The target is glutamate racemase from Bacillaceae: MRQAIGVIDSGVGGLTVARELMRQLPNEQLIYLGDTKRCPYGPRSKEEVVAFTWQMVNHLLEKNIKLLVVACNTATAFTLEQLQQQLDIPVIGVIQPGARAAIKVSKNKRIGVIGTEGTISSEAYTKALHYIDKSIVVKGLACPAFVPMVEDGILEGEVAEETVKNSLHPLKVNNGIDTLILGCTHYPLIRHLIQKEMGLNIQVICSGEETAREVSLILAYQDLTYQGEEKPNHEFYSTGDLDKFERVANVWFEEPIQYLKPVIID

The starting nanobody, numbered sequentially along the chain, is: EVQLVESGGGVVQPGGSLRLSCAASGFTVSDYAMYWYRQAAGIERELIATIGISGIKYYVDSVKGRFTISRDNSENTMYLQMNSLRAEDTGLYYCARLRGFFRLELYWGQGTLVTVSS

The two are predicted to dock like this:
């Protein structure tokens, strides 16, 4: 199936999910839309996030996509169920794959979740985990300092280490978790700091990686996989400053992206 | 090709000042967080100052108040102004940049030697 996989995100963080999709599905074309004009979604109301997410979705549907990935944890938390009910294509978010992977690896059923304030307050990971196994003890923690630090390129050094240490302190005290879900698209970029702070015995789960794995299974199950030999031409769209988006994408991927266009969705 | 070339090192008395330069080519310095490391003999490299993409500056406690990181986009150059130098500041100074955010490996310069002695 030649049609592209659509990927939506509130901003640039979804590029971590796009990267995993490209790595795990090297023959599939992606069409990525980032709503960089209105990011961040984490602090916004549910009503705003739902409306903004639908605007992105409606634009990608015009591109005749075969599967939709909601890369933003906040947008997944608030909008995924409605999207799955109303769209005729498979829709996958980043929360359920992370929850399934965490349950698979957890031995003591005590699972931590870090994310934006919106993601944590929605309890979407708690609901996803309890849908599978109600005995899971979930410890949610909002880490609002992480996204700004990552976007500033502060991924190493004492400042980054102290920010991670201070932010994770509540999760380390008297909880006994053995598994930690990184419930934000930016957090894989500081996974090494998170792992170091939490210790070697904590299994760290990146929801984006798990989402890409599940997309592969969905494509196979529904006979949607691209079977040809041509390399994909990925397309990237941004609602905000295009030069700024391009610089971030090129810095993050290390290689220039080949197709980038502005889009107006509001 | 990404290249980083440090200069400005030398011998200076305690309490003296030096300005180190890091000339960059193959990329624009303002598009990346840029780092200064130092390495004393027999010790691992230590990150001492960072300038983020936004221009926010970060320092370790041992240099805070004495060192100032900056960049000049027209020269594509990063600087480290070092004031009130101490003997323990002696070492090889490197500028660095991440290769990309998905790779935590660094591009390094060759270093410039700073010696603080009377």
């Amino acid at each position: 199936m030649r049609q592209a996989i659509g990927v939506i995100d509130s901003g640039v963080g979804g590029l971590t999910v796009a990267r995993e999709l490209m790595r795990q599905l090297p023959n599939e074309q992606l069409i990525y839309l980032g709503d960089t004009k209105r990011c961040p979604y984490g602090p916004r109301s549910k009503e705003e996030v739902v409306a903004f997410t639908w605007q992105m979705v409606n634009h990608l549907l015009e591109k005749n996509i075969k599967l939709l990935v909601v890369a933003c944890n906040t947008a997944t938390a608030f909008t995924l169920e409605q999207l799955q009910q109303q769209l005729d294509i498979p829709v996958i978010g980043v929360i359920q794959p992370g929850a399934r992977a965490a349950i698979k690896v957890s031995k003591n059923k005590r699972i931590g979740v870090i994310g934006t304030e919106g993601t944590i307050s929605s309890e979407a990971y708690t609901k996803a985990l309890h849908y599978i196994d109600k005995s899971i003890v979930v410890k949610g923690l909002a880490c609002p300092a992480f996204v700004p630090m990552v976007e500033d390129g502060i991924l190493e050094g004492e400042v980054a280490e102290e920010t991670v240490k201070n932010s994770l302190h509540p999760l380390k005290v008297n909880n006994g978790i053995d598994t930690l879900i990184l419930g934000c698209t930016h957090y894989p970029l500081i996974r090494h700091l998170i792992q170091k702070e939490m210790g070697l015995n904590i299994q760290v789960i990146c929801s984006g990686e798990e989402t890409a794995r599940e997309v592969s299974l969905i494509l196979a199950y529904q006979d949607l996989t691209y079977q040809g030999e041509e390399k994909p031409n990925h397309e990237f769209y941004s609602t905000g400053d295009l030069d700024k988006f391009e610089r971030v994408a090129n810095v993050w991927f290390e290689e220039p992206i080949q197709y980038l266009k502005p889009v107006i969705i509001d | 090709e990404v290249q980083l070339v440090e200069s400005g090192g030398g011998v200076v008395q305690p309490g003296g000042s030096l300005r180190l330069s890091c000339a960059a080519s193959g990329f624009t310095v303002s598009d990346y967080a840029m780092y200064w490391y130092r390495q004393a003999a027999g010790i691992e490299r230590e990150l001492i100052a960072t300038i983020g993409i936004s221009g926010i500056k970060y320092y370790v406690d041992s240099v805070k108040g004495r060192f100032t990181i900056s960049r000049d986009n027209s020269e594509n150059t990063m600087y480290l102004q070092m004031n009130s130098l101490r003997a323990e500041d002696t070492g090889l100074y490197y500028c660095a940049r991440l290769r990309g955010f998905f790779r935590l490996e660094l591009y390094w310069g060759q270093g410039t030697l700073v010696t603080v002695s009377s």

All structures and binding outcomes here come from computation, and none has been measured.

The first mutant changes F to Q at position 102, in the binder's CDR3, where the phenyl ring rests against the target's T16, R19, L189, W252 and F253. It is predicted to bind far worse than the starting design. No reliable bound arrangement emerges, but a flexible, polar amide is probably a poor substitute for a ring on this largely hydrophobic patch.

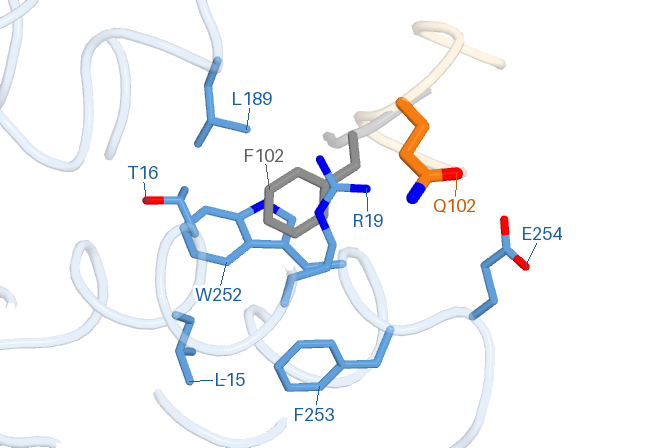
F (gray) to Q (orange) at position 102, with target residues including R19, L189 and W252 in blue. In every panel, a dashed line is a polar contact in that particular model; a bond that most other predictions lack is treated as absent in the text.

Changing F to G at position 102 removes that same ring altogether, and computed binding goes down sharply. Glycine only grazes the target's L189, so the lost packing is the likely cost.

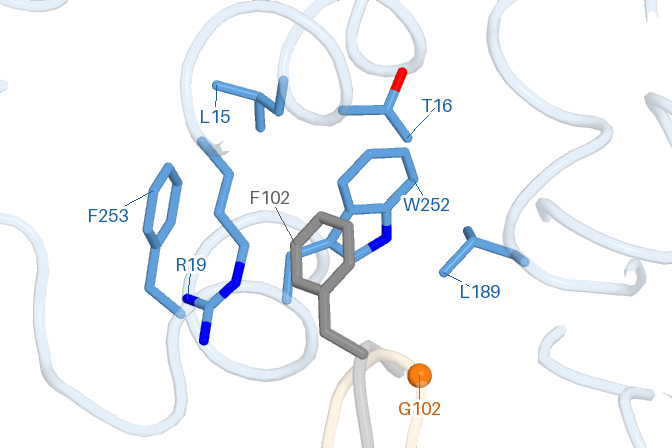
F to G at position 102, near the target's L189, W252 and F253.

The next mutant combines Y to F at position 58 with F to I at position 101. The binder's Y58, in CDR2, lies against the target's I154 and V159, while F101, in CDR3, touches G153, L155, L189, V251 and W252. The pair scores far below the starting design. The nanobody cannot be placed with confidence, and we cannot tell whether the missing hydroxyl, the branched isoleucine or both are responsible.

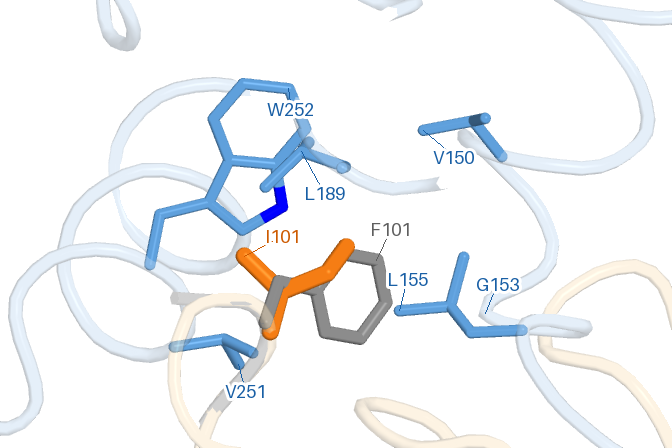
F to I at position 101, near the target's L155, V251 and W252.

With V, the ring's patch around the target's L189 and W252 is offered a smaller hydrophobic group. This mutation, F to V at position 102, makes the modelled interaction much weaker and leaves the binding mode uncertain. Hydrophobicity alone seems insufficient, perhaps because valine is too short to span the patch.

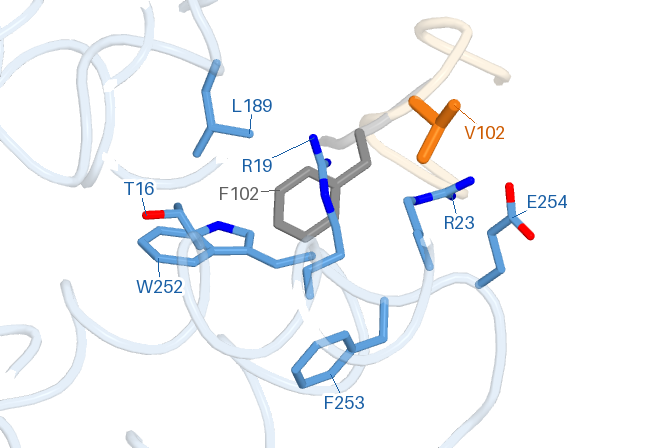
F to V at position 102, with the target's R19, L189 and F253.

F to H at position 102 puts a polar ring in place of the one covering that patch. The modelled interface improves, and this mutant becomes the current lead. H102 makes a backbone-to-backbone hydrogen bond with the target's W252, bonds to that backbone through its side chain too, and leans on F253 and E254. The binder's Y35 also gains contact with the target's E156. Histidine plausibly keeps enough flat surface for packing while adding directional bonding.

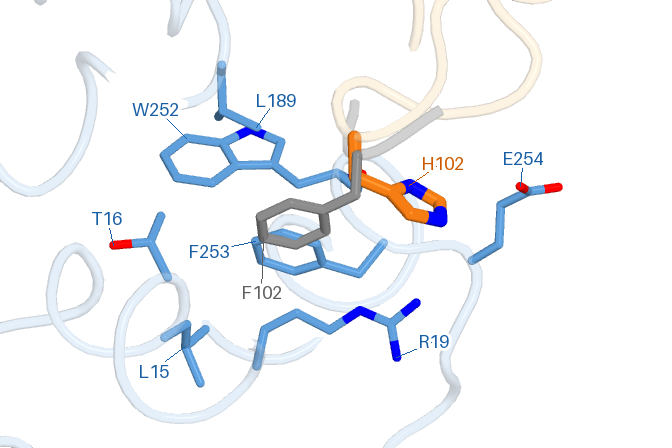
F to H at position 102, beside the target's W252, F253 and E254.

On this background, S to G at position 54 alters a CDR2 residue that hydrogen bonds to the target's D152 through both backbone and hydroxyl. Computed binding drops steeply, and no convincing complex forms. Losing the hydroxyl probably deprives the carboxylate of a partner, and glycine may also loosen the loop.

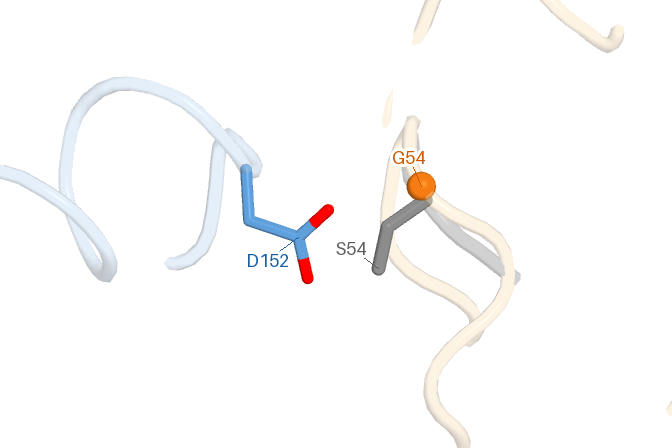
S to G at position 54, next to the target's D152.

Two CDR3 mutations come together next: L to Y at position 98 and L to K at position 106. L98 sits against the target's L155, whereas L106 has no lasting contact. The mutant is predicted to bind better, so both mutations join H102 in the current lead. Y98 keeps the L155 contact and hydrogen bonds to the target's E156, which also gains a salt bridge from K106 and a hydrogen bond from the binder's framework Y37. H102 lets go of the target's E254. Surrounding E156 with donors and a positive charge probably explains the gain, though this mutant cannot divide the credit.

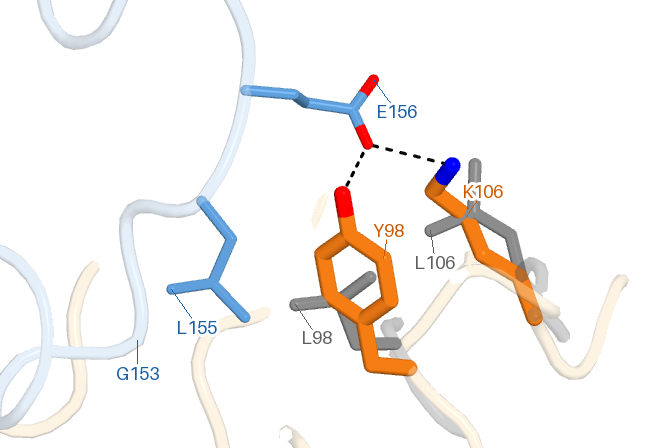
L to Y at position 98 and L to K at position 106, with the target's G153, L155 and E156.

H to G at position 102 strips away the ring that bonds to the target's W252 backbone and touches F253. The modelled interface deteriorates badly. Glycine merely brushes the target's R19, L189 and W252, again suggesting that this position needs a substantial side chain.

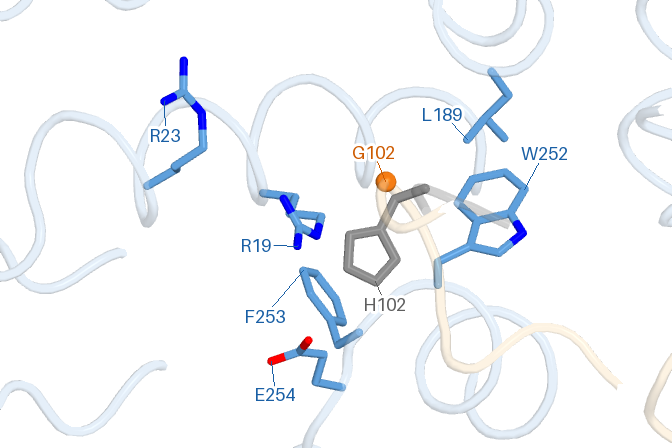
H to G at position 102, near the target's R19, W252 and F253.

In CDR2, I to Y at position 56 enlarges a residue that only skims the target's D152. This scores far below the current lead. Tyrosine makes equally little contact with D152, so the contacts do not explain the loss.

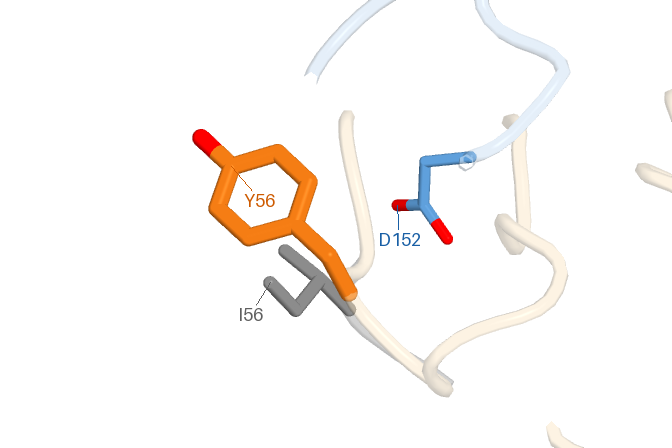
I to Y at position 56, alongside the target's D152.

F to L at position 101 replaces a ring that contacts the target's G153, L155, L189, V251 and W252, on a residue whose backbone now bonds to that of W252. The modelled interaction gets stronger, and L101 is carried forward. Leucine gives up L189, retains the rest and adds a backbone hydrogen bond with the target's V251. The smaller side chain may let the two main chains settle closer together.

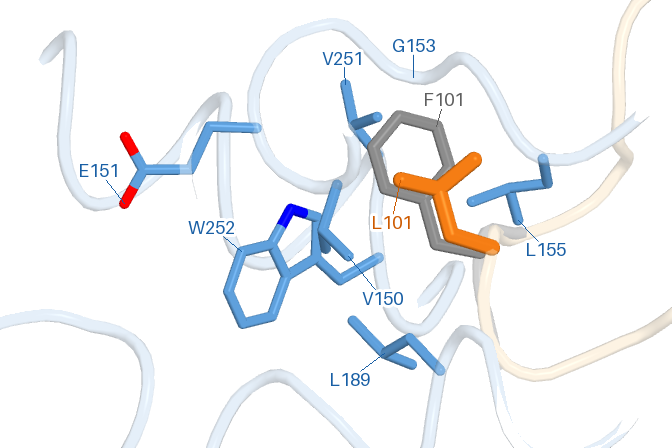
F to L at position 101, among the target's G153, L155, V251 and W252.

In CDR1, A to H at position 33 puts a ring where a methyl group meets the target's G153. Predicted binding is far worse. The complex is too uncertain to read contacts from, but so close an approach to the target's backbone probably leaves no room for histidine.

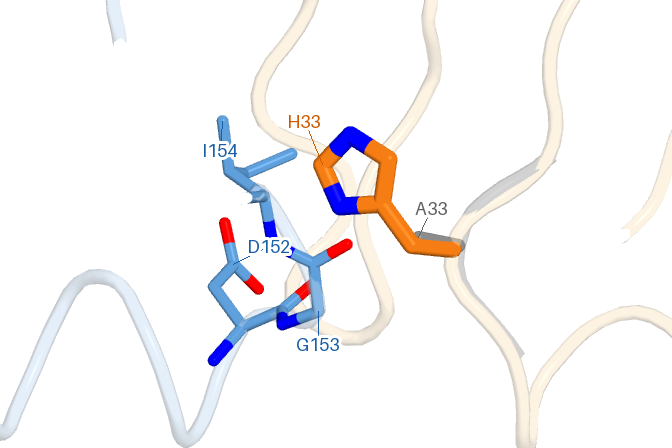
A to H at position 33, laid onto the earlier design's pose, with the target's D152, G153 and I154.

S to N at position 54 swaps the hydroxyl that bonds to the target's D152 for an amide. Computed binding goes down a long way. Asparagine still bonds to D152 through backbone and side chain and even packs against it, so the contacts offer no clear cause. The longer side chain may fit only with strain.

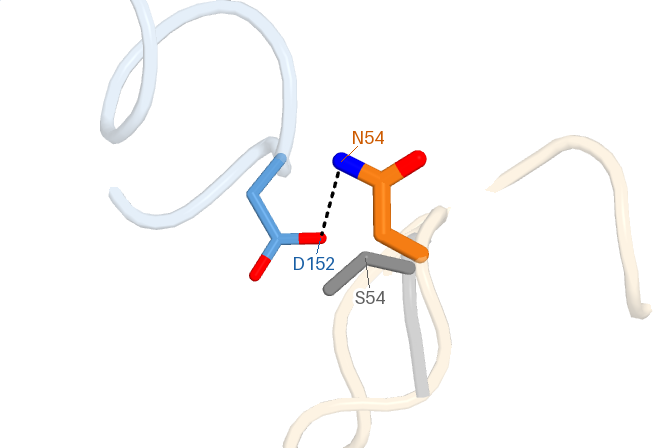
S to N at position 54, beside the target's D152.

Y to I at position 98 changes the residue that rests on the target's L155 and bonds to E156. The modelled interaction becomes much weaker. Isoleucine keeps L155 but has no group to bond with E156. Elsewhere, the binder's Y35 loses the target's E156, its R99 loses a salt bridge to E254, and its L101 trades L155 for L189. Tyrosine may therefore help position its neighbours as well.

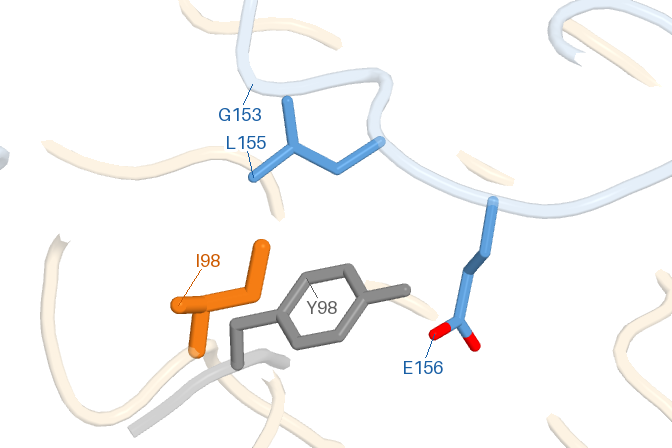
Y to I at position 98, with the target's G153, L155 and E156.

H to L at position 102 substitutes an aliphatic group for the ring engaging the target's W252 backbone and F253. The mutant scores below the current lead, though less severely than glycine did against its own parent. Leucine keeps the backbone-to-backbone bond and covers the target's T16, R19, L189, W252 and F253, as phenylalanine did. That broader packing apparently does not repay the loss of histidine's side-chain hydrogen bond.

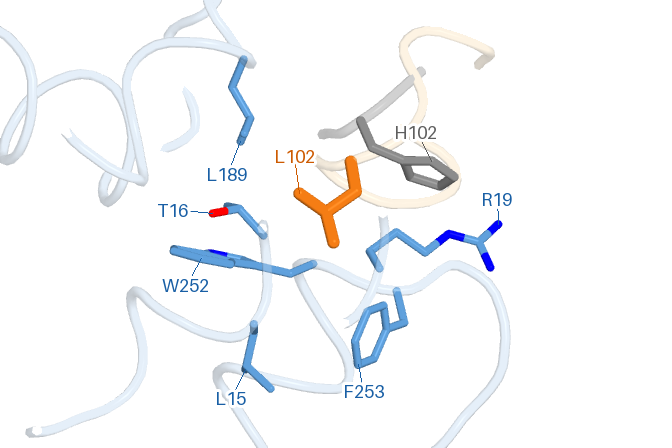
H to L at position 102, near the target's T16, R19, L189, W252 and F253.

I to K at position 53 alters a CDR2 residue that lies against the target's D152 and holds it through backbone hydrogen bonds. The modelled interface deteriorates markedly. All those contacts persist, leaving the result unexplained, although confining a flexible, charged chain here could be costly.

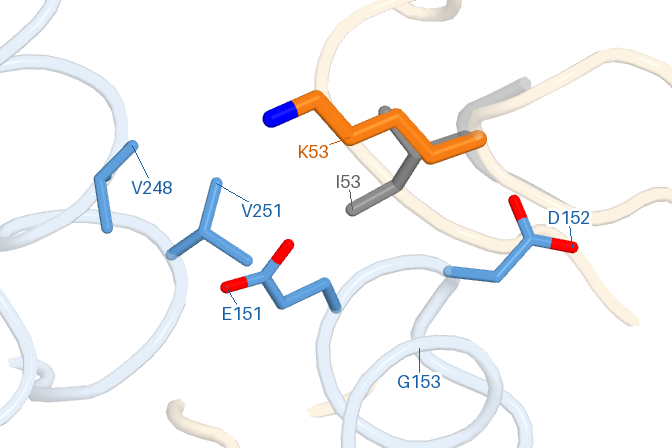
I to K at position 53, with the target's E151, D152 and V251.

Y to L at position 98 restores the original residue in place of the tyrosine touching the target's L155 and E156, while K106 stays. It is predicted to bind far worse. Leucine holds L155 but loses the E156 bond. The binder's R99 loses its salt bridge to the target's E254, and L101 gains L189 but gives up its backbone bonds to V251 and W252. This reversion shows that Y98 matters in its own right in the model, whereas K106's separate contribution remains unknown.

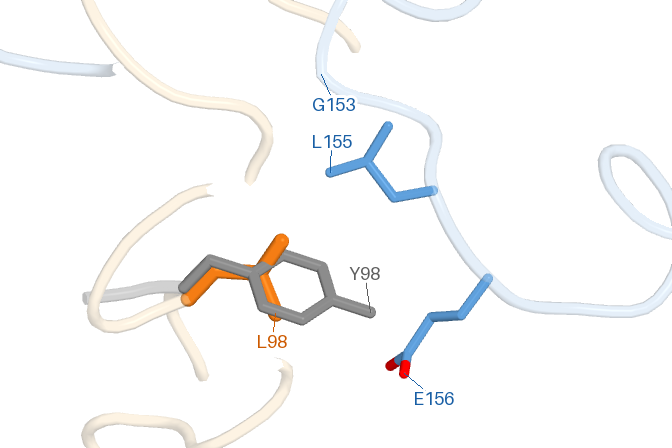
Y to L at position 98, beside the target's G153, L155 and E156.

The best design overall carries Y98, L101, H102 and K106, and is predicted to bind far better than the start: EVQLVESGGGVVQPGGSLRLSCAASGFTVSDYAMYWYRQAAGIERELIATIGISGIKYYVDSVKGRFTISRDNSENTMYLQMNSLRAEDTGLYYCARYRGLHRLEKYWGQGTLVTVSS

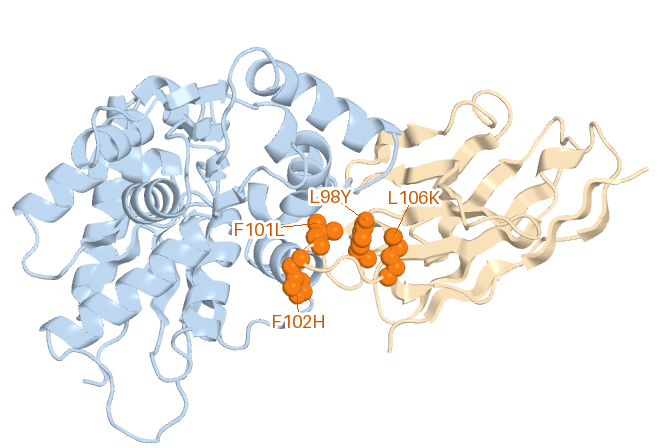
The final complex, with the target pale blue, the binder pale orange and the mutated side chains as orange spheres.

The predictions favor a binder that grips two stretches of this target, D152 to E156 and V251 to E254, with hydrogen bonds supported by snug packing. In the binder's CDR3, that means tyrosine at 98 to cover the target's L155 and reach E156, leucine at 101 lying between the two stretches, and histidine at 102 to bond with the W252 backbone. Lysine at 106 suits the charge of E156, though it is never tested alone. In CDR1 and CDR2, they favor keeping a small alanine at 33 against the target's G153, and isoleucine at 53 with serine at 54 around D152.

They argue against small side chains or glutamine at 102, aliphatic residues at 98, histidine at 33, lysine at 53, glycine or asparagine at 54, tyrosine at 56, and F58 combined with I101. Several of these keep their contacts and still score poorly, so a preserved contact is no guarantee of preserved predicted binding.